The target is a DUF3168 domain-containing protein from Jiangella.

Target sequence: MTSVQAAFADVIDAALDDSYVVQPYPWAPDGPETGKTYVSIYRTVVTPAPNRQGARLHDLSIAVLSSISDPARADEALSDALDDVLDVLDNDPQLRGLVWSEARRTVVANYPAYEITTQVATTNNPEGS

Starting antibody Fv, numbered sequentially along each chain: VH: QVQLQQSGPRLVRPSQTLSLTCAISGDSINSLGIFWSWIRQSPSRGLEWLGRTNPKPNGGNDYAVSVKSRITVNPDTSRNQFTLQLNSVTPEDTALYYCAREDVIYDGGVISFFDYWGQGTLVTVSS VL: QSALTQPASVSGSPGQSITISCTGTSSDGVNINKVNWYQQHPDKAPKVLLYEVSKRPSGVSSRFSGSKSGNTASLTISGLQAEDQADYHCSSTDSNDLWVFGGGTKLTVL

Co-folded model of the target and the binder:
């Protein structure tokens, strides 16, 4: 069974070009590759979703990291990367149930980053299992 | 328990605007992953989905292509309700109108269906 | 013309099994894996019967089952009962995640 964050990582990865490295866990590269943008997706909070067939709400954090350390160059590249990721979240039909609420500028493992707060509902009544 | 209560006029003249309201109890119009839709039913076309609210920050509402130029669905957070406006109606817009809750759940992909429906409002468009 | 095609009517006798088909076309972008089924009795709103082809919400009898093959989803009602007499609607989404409904099927229990 694929975790909810791993399933969304697969969809996001398929929608982004090869310059993106997408991983379904909290991660930052030790030696980032030039020309790559790093995206991690991980679950942070789980709450019940009453009135929704026994569903659970999952908060997922999506971190978009720039490989560029220079602040001015990193800012431009990171802004472009954020727009690419948000376009995927807004427009991909496979992600309609994944709703984002804010993207906040931050630093992850000393890299400039955006952290996107998202939420999705899942059922805990697995089909046929 | 979730209930959807519809209200609005049952007779509308051609070229006027059809307006209907759906009041929600037992849930919030702002519930994440819940979309609120209008669906109509006629003998000639059966059930026809018209449009829905979209909780995504930059998303516009989604509307069926057949009515997209004439339809607006408006949430009203303060009254926990949403409305349908359909402009420039013709007799072909005569139908039984329903509001419905679309529950969107992810399980390896988007799963959604209409789990709660309003009682229906028969709207006649006639001179 | 609906992107989902259903027979206009089907009939069966109490105790029999019947099947209602819902066929999409790949040219319309209909996702057969997202077919839902709704039951509608006279003068009542539709009620979800199955979702995602074969999944049953809580409170729906196991006499209702769903399957798919190719671009066709099927609703099967086993042990047909008089109260099963109703209209049955299939729905799915197109490639833009917009809902479409089939034309509906009137089930008569003889």
């Amino acid at each position: 069974m694929t975790s909810v964050q791993a399933a969304f990582a697969d969809v996001i990865d398929a929608a982004l070009d090869d310059s993106y490295v997408v991983q379904p866990y909290p991660w930052a590269p030790d030696g980032p590759e030039t020309g790559k943008t790093y995206v991690s997706i991980y679950r942070t909070v789980v709450t019940p979703a009453p009135n929704r067939q026994g569903a659970r709400l999952h908060d997922l954090s999506i971190a978009v990291l720039s490989s560029i350390s220079d602040p001015a160059r990193a800012d431009e590249a990171l802004s472009d990367a954020l727009d690419d990721v948000l376009d995927v979240l807004d427009n991909d039909p496979q992600l309609r149930g994944l709703v984002w609420s804010e993207a906040r500028r931050t630093v992850v493992a000393n890299y400039p980053a955006y952290e996107i707060t998202t939420q999705v509902a899942t059922t805990n009544n697995p089909e046929g299992s | 328990q979730v209930q959807l209560q519809q209200s609005g006029p049952r007779l509308v003249r051609p070229s006027q605007t059809l307006s209907l309201t759906c009041a929600i109890s037992g849930d919030s119009i702002n519930s994440l992953g819940i979309f609120w839709s209008w669906i109509r039913q006629s003998p000639s076309r059966g059930l026809e989905w018209l449009g829905r609210t979209n909780p995504k920050p930059n998303g516009g509402n989604d509307y069926a292509v057949s009515v997209k130029s004439r339809i607006t669905v408006n949430p009203d957070t303060s009254r926990n309700q949403f409305t349908l406006q359909l402009n420039s109606v013709t007799p072909e817009d005569t139908a039984l109108y329903y509001c419905a809750r679309e529950d969107v759940i992810y399980d390896g992909g988007v799963i959604s269906f209409f789990d709660y429906w309003g009682q229906g409002t028969l709207v006649t468009v006639s001179s | 013309q609906s992107a989902l095609t259903q027979p206009a009517s089907v009939s069966g006798s109490p105790g029999q099994s019947i099947t209602i088909s819902c066929t999409g076309t790949s040219s319309d972008g209909v996702n057969i894996n997202k077919v839902n089924w709704y039951q509608q009795h006279p003068d009542k709103a539709p009620k979800v019967l199955l979702y995602e082809v074969s999944k049953r919400p809580s409170g729906v009898s196991s006499r209702f089952s769903g399957s798919k093959s190719g671009n066709t989803a099927s609703l099967t009602i086993s042990g047909l009962q008089a109260e099963d007499q109703a209209d049955y609607h299939c729905s799915s989404t197109d490639s833009n995640d917009l809902w479409v409904f089939g034309g509906g099927t009137k089930l008569t229990v003889l």

Every structure and binding outcome described here is computed rather than measured.

The first variant combines heavy D103Y, heavy Y106M and light S95H. In the starting design, which serves as the reference, heavy D103 forms a salt bridge with target R52, heavy Y106 lies against target A7 and F8, and light S95 grazes target P93. Predicted binding is about the same, so the reference stands. Heavy Y103 trades the salt bridge for a hydrogen bond to the target Q53 backbone. Heavy M106 keeps a backbone pairing with target A121 and contacts target F8, L95, G97 and V120, so gains may offset losses.

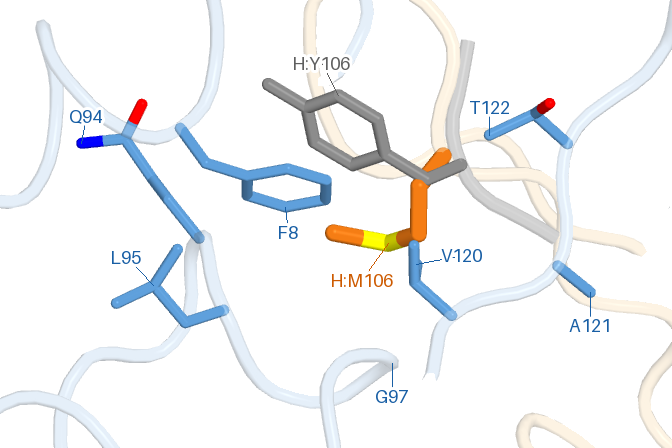
Heavy Y106M, with the old side chain gray, the new one orange, and target residues including F8, L95 and V120 blue. Here and below, any dashes link polar atoms that lie close in one sampled model; only those that persist from model to model count as bonds in the text.

Heavy N54Y and V104S change a CDR-H2 residue with no steady target contact and a CDR-H3 residue with a backbone hydrogen bond to target R52. The pair is predicted to boost binding and becomes the reference. The pose shifts: heavy Y54 rests against and hydrogen-bonds to target R96, heavy D62 replaces heavy E102 in a salt bridge to that arginine, and heavy N58 bonds to target D90. Heavy S104 only brushes target R52. An aromatic ring suits arginine's flat guanidinium group, but neither mutation can be credited alone.

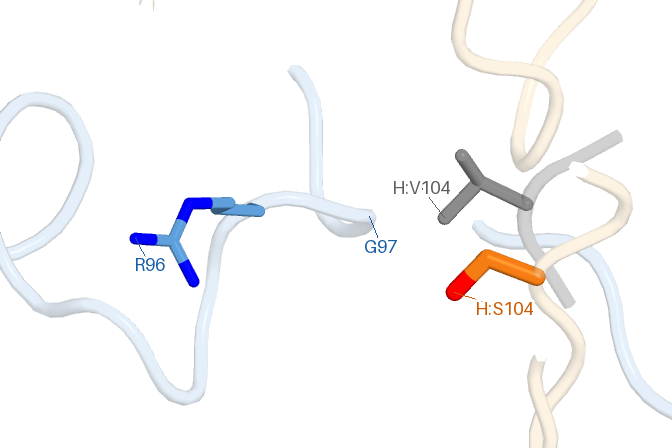
Heavy V104S with target R96 and G97.

Heavy L32V shortens a CDR-H1 side chain that sits against target V99 and Q119. Predicted binding is stronger, and the mutation is carried forward. Valine keeps those contacts and a backbone hydrogen bond to target R52 while adding target V120. Its compact, branched shape probably lets the loops settle closer, since heavy F35, P55 and I105 also gain contacts.

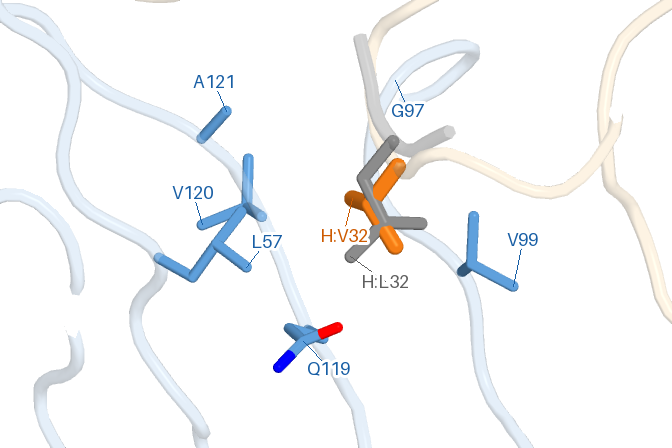
Heavy L32V beside target V99, Q119 and V120.

Heavy G33Q adds a side chain where glycine only skims target R52 and G97. This variant is a poorer predicted binder and is set aside. Glutamine reaches target G97, V120 and A121 and hydrogen-bonds to the backbone of the last, while heavy I105 leaves target A55. The richer contacts do not explain the result; the loop may need glycine's small size or backbone freedom.

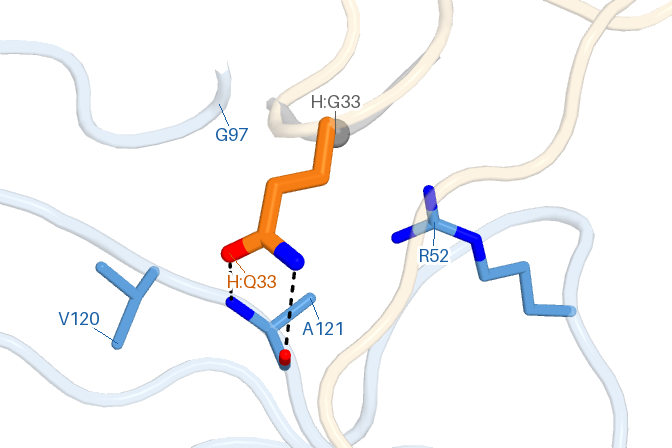
Heavy G33Q with target R52, G97, V120 and A121.

Heavy F35M and I105V come together. The CDR-H1 phenylalanine touches target R96 and G97, and the CDR-H3 isoleucine covers target A55 and A121 through T123. Predicted binding is weaker, and neither mutation is kept. Methionine loses target G97 and valine loses target A55, so reduced packing at either site could be responsible.

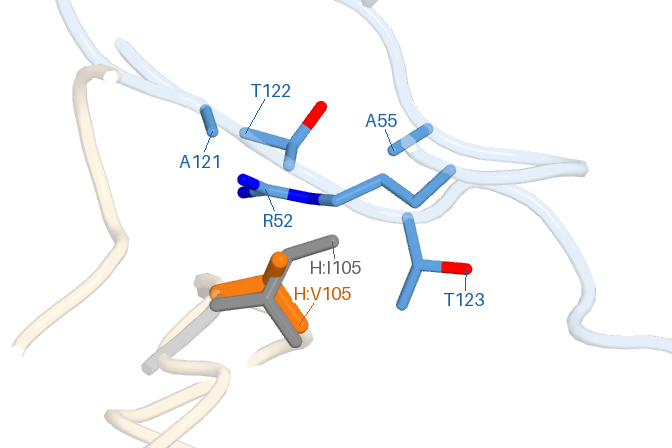
Heavy I105V near target A55, A121, T122 and T123.

Heavy D107S replaces a CDR-H3 aspartate that leans on target T123 and P126. Predicted binding hardly changes, and the reference keeps aspartate. Serine hydrogen-bonds to the target T123 backbone, suggesting that a small polar group can serve here without a negative charge.

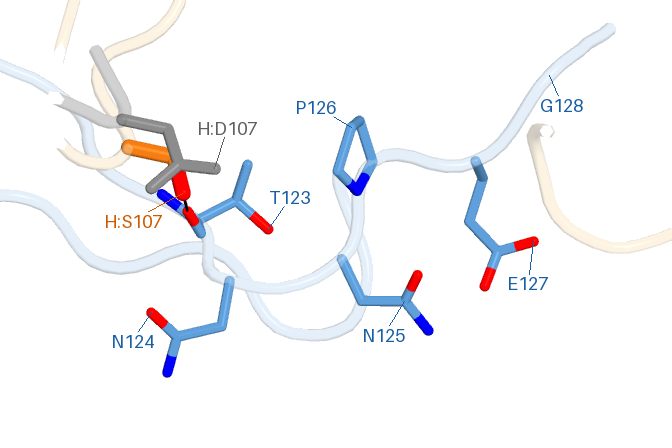
Heavy D107S alongside target T123 through G128.

Heavy R52K alters a CDR-H2 arginine that lies against target R96 despite their shared positive charge. The mutation is predicted to diminish binding and is dropped. Lysine stays near target R96 but no longer packs against it, so it probably retains the repulsion without the compensation that two flat guanidinium groups can offer each other.

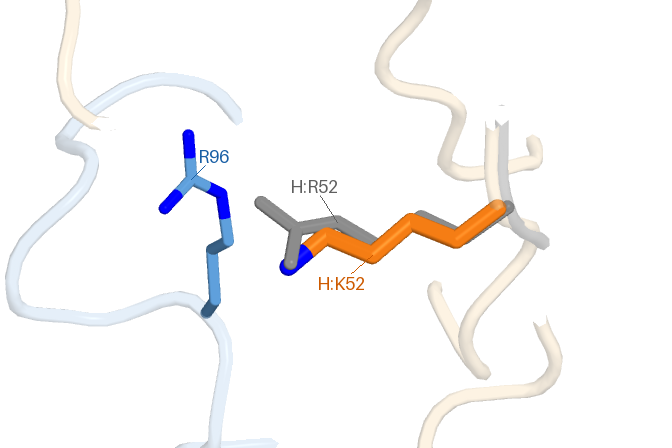
Heavy R52K next to target R96.

Heavy I105L moves the branch point of the side chain covering target A55, A121, T122 and T123. The result is a better predicted binder and the new reference. Leucine touches the same residues, and nearby heavy D107 gains a hydrogen bond to target T123. With size and hydrophobicity essentially unchanged, a better shape match to these target strands is the likely reason.

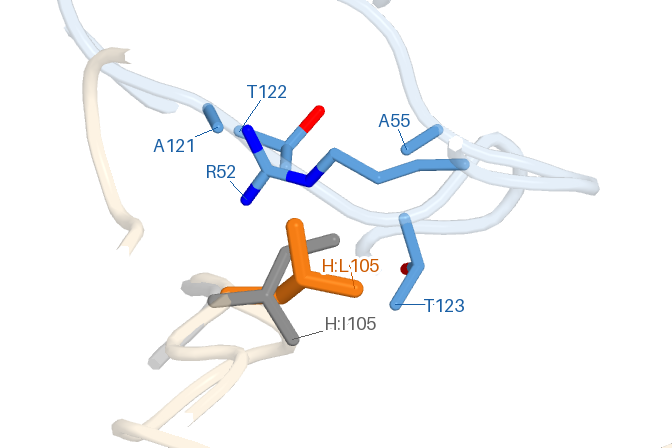
Heavy I105L against target A55 and A121 through T123.

The next variant carries heavy I34D, P55R and S104D. In the reference, heavy I34 contacts target R52, heavy P55 contacts target V99, and heavy S104 grazes target R52 and A121. Predicted binding is much weaker, so the reference is unchanged. Heavy D34 has no steady contact, heavy D104 has only marginal ones, and heavy R55 still meets target V99. Backbone hydrogen bonds from heavy G26 and V32 to target N51 and R52 disappear. A loosened hold on that target loop is plausible, though no single mutation can be blamed.

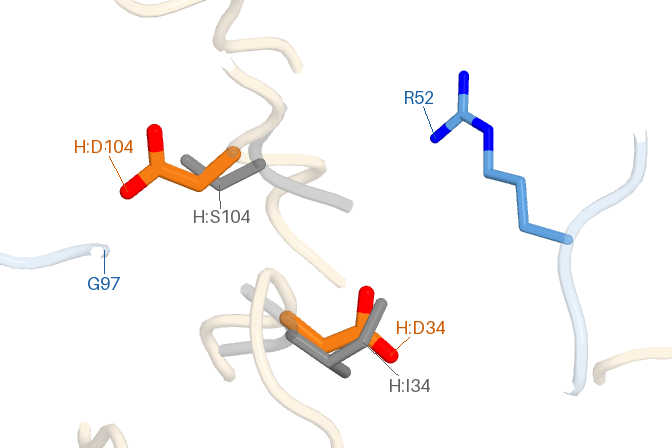
Heavy S104D and I34D with target R52 and G97.

Light D97Q neutralizes a CDR-L3 aspartate that forms a salt bridge with target R96. The variant is a comparable predicted binder and is not adopted. Light Q97 makes a backbone hydrogen bond to target R96, and heavy D62 gains packing against the same arginine, which may make up for the lost charge pair.

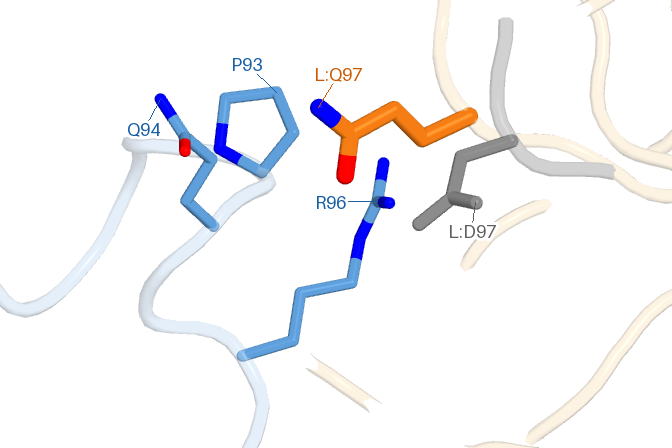
Light D97Q near target P93, Q94 and R96.

Light D97L puts a hydrophobic side chain in place of that same salt bridge partner of target R96. Predicted binding stays roughly level, and the reference holds. Leucine lies against target P93 and Q94, and both it and light N96 make backbone hydrogen bonds to target R96. This salt bridge thus appears replaceable by other contacts with the target loop.

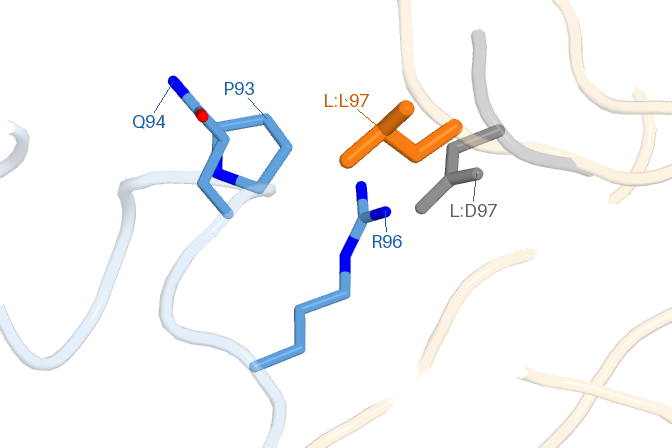
Light D97L near target P93, Q94 and R96.

Heavy Y54F, heavy S104P and light N96T are tested together. Heavy Y54 rests on and hydrogen-bonds to target R96, heavy S104 skims target R52 and A121, and light N96 brushes target R96. The set is predicted to diminish binding sharply and is discarded. Phenylalanine keeps the packing but lacks the hydroxyl for the bond, proline makes no steady contact, and threonine remains peripheral. Heavy D107 also loses hydrogen bonds to target T123 and E127. The missing hydroxyl and proline's constraint on CDR-H3 are both possible causes.

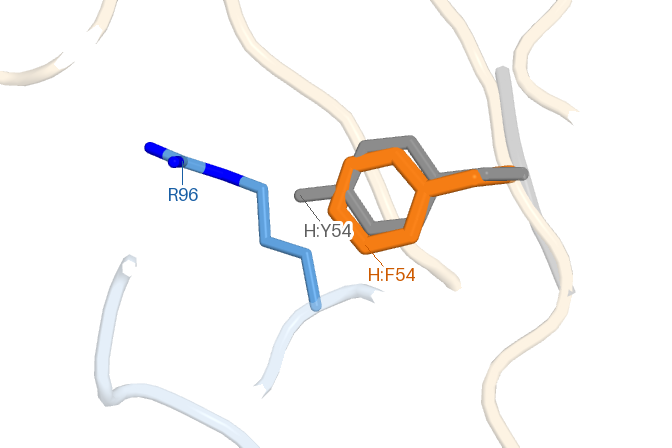
Heavy Y54F beside target R96.

Heavy K56R changes a CDR-H2 lysine that touches target R96 and hydrogen-bonds to the backbone of target L89, L95 and L98. Predicted binding is weaker, so lysine stays. Arginine bonds to the backbone of target L89, D90 and L95, giving up target L98. Lysine's compact ammonium group probably fits this cluster of carbonyls better than a broad guanidinium does.

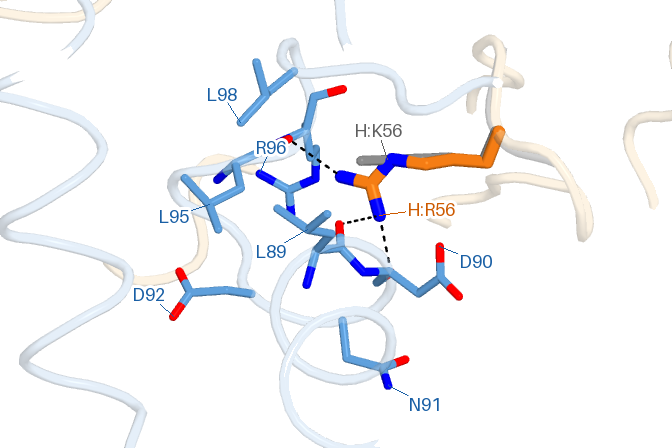
Heavy K56R among target L89, D90, L95, R96 and L98.

Another variant joins heavy P55F, heavy V110P and light D97L. Heavy P55 touches target V99, heavy V110 has no steady contact, and light D97 pairs with target R96. Together the mutations are predicted to boost binding, and all enter the reference. Phenylalanine stays on target V99, proline grazes target Q94, and leucine meets target P93 and Q94. Heavy Y106 adds contact with target Q94 and a hydrogen bond to the target G97 backbone. Because light D97L alone makes little difference, the gain probably involves one or both heavy mutations, perhaps through a larger nonpolar surface or a stiffer CDR-H3.

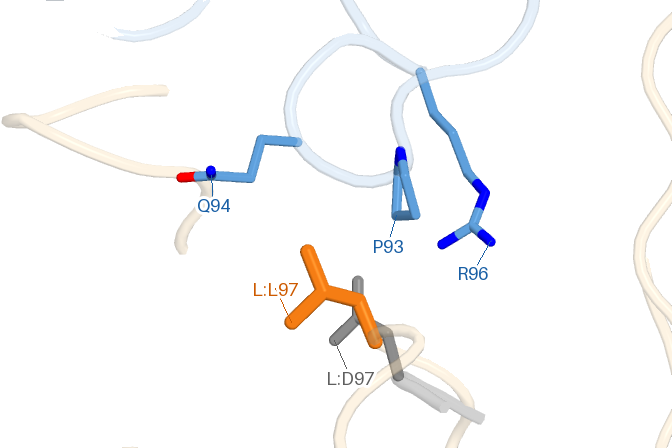
Light D97L with target P93, Q94 and R96.

Heavy V32S, N58H and P110Q span the heavy CDRs. The valine sits against target V99, Q119 and V120, the asparagine hydrogen-bonds to target D90, and the proline skims target Q94. This is a far poorer predicted binder, and the reference stands. In a shifted pose, serine loses target Q119 and V120, histidine touches target D90 without the bond, and glutamine makes only glancing contacts. Heavy F35, Y54 and F55 all lose packing, which new polar contacts elsewhere apparently cannot repay. The individual effects are unresolved.

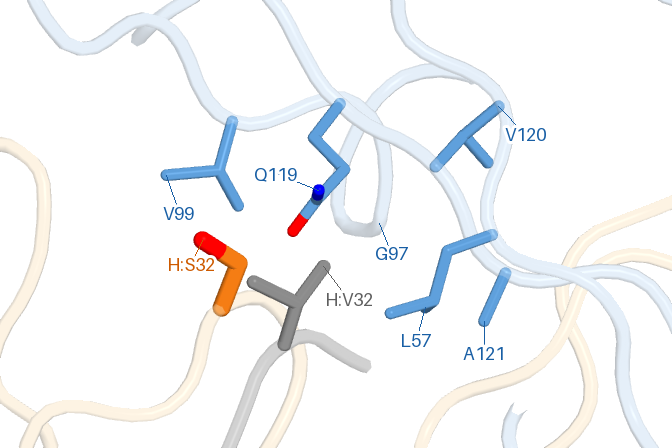
Heavy V32S beside target V99, Q119 and V120.

Heavy G33E, R101S and D107N each alter a charge. Heavy G33 lightly touches target R52 and G97, heavy R101 grazes target N51, and heavy D107 rests on target T123. Predicted binding is far weaker, and none is retained. The new residues make faint contact at most, heavy V32 and I34 lose their hold on target R52, and heavy L105 leaves target A55. Crowding at heavy position 33 would agree with the glutamine result, but the other mutations may contribute.

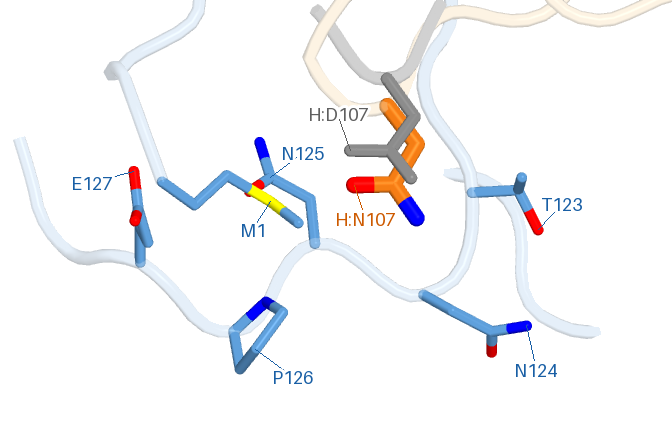
Heavy D107N alongside target T123 through E127.

Heavy V32Q and L105E put polar groups where valine contacts target V99, Q119 and V120 and leucine covers target A55 and A121 through T123. The pair is predicted to diminish binding greatly and is not kept. Glutamine finds hydrogen bonds to the backbone of target G97 and Q119 but leaves target V99, while glutamate has no steady contact. The cost of burying a charge probably keeps glutamate off leucine's patch, although the mutations are not tested separately.

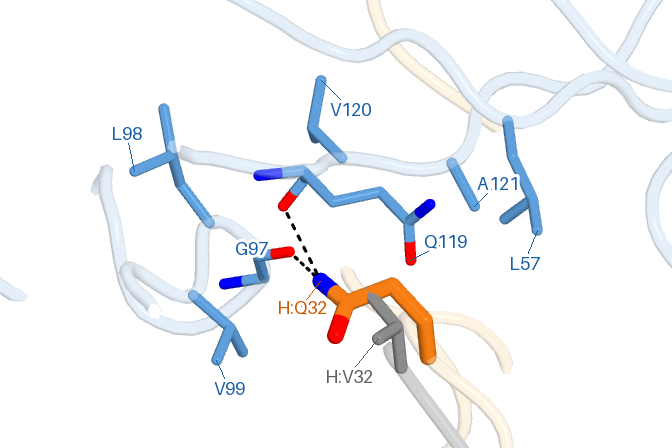
Heavy V32Q among target L57, G97, V99, Q119 and V120.

The best design overall carries heavy L32V, N54Y, P55F, V104S, I105L and V110P with light D97L. It is a far better predicted binder than the start, and its interface is modelled with confidence.

Final sequence: VH: QVQLQQSGPRLVRPSQTLSLTCAISGDSINSVGIFWSWIRQSPSRGLEWLGRTYFKPNGGNDYAVSVKSRITVNPDTSRNQFTLQLNSVTPEDTALYYCAREDSLYDGGPISFFDYWGQGTLVTVSS VL: QSALTQPASVSGSPGQSITISCTGTSSDGVNINKVNWYQQHPDKAPKVLLYEVSKRPSGVSSRFSGSKSGNTASLTISGLQAEDQADYHCSSTDSNLLWVFGGGTKLTVL

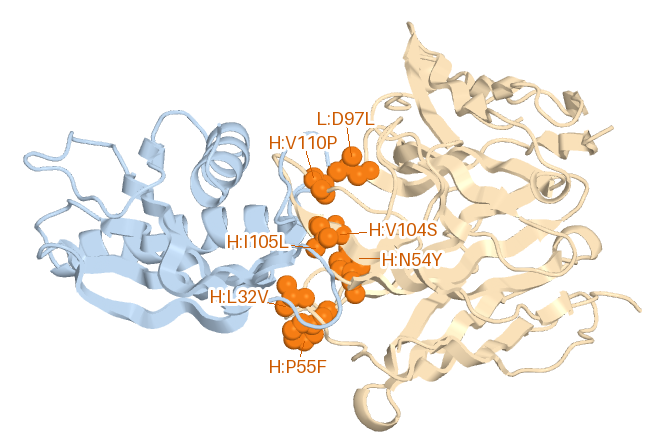
The whole final complex, with the target pale blue, the binder pale orange and side chains that differ from the start as orange spheres.

Against the target's strands, the predictions favor well-fitted aliphatic side chains: valine at heavy 32 on target V99, Q119 and V120, and leucine at heavy 105 on target A55 and A121 through T123. Single mutations support both choices, as they do glycine over glutamine at heavy 33, arginine over lysine at heavy 52, and lysine over arginine at heavy 56, where it meets the backbone of target L89, L95 and L98.

Other preferences rest on modelled contacts and combined mutations, so they are less certain. Target R96 is surrounded by aromatic heavy F35 and Y54 and acidic heavy D62, while target R52 is held by hydrophobic heavy I34, acidic heavy D103 and the CDR-H1 backbone. Heavy F55 covers target V99, heavy N58 bonds to target D90, and heavy Y106 pairs its backbone with target A121 and T123 while its side chain supplies bulk near target F8. Heavy 107 and light 97 can each give up their charge with little predicted effect. The predictions argue against polar or charged replacements at heavy 32, 34 and 105, against trimming heavy 35 and 105 together, and against combining proline at heavy 104 with loss of the heavy Y54 hydroxyl, though each of these warnings comes from variants with several mutations.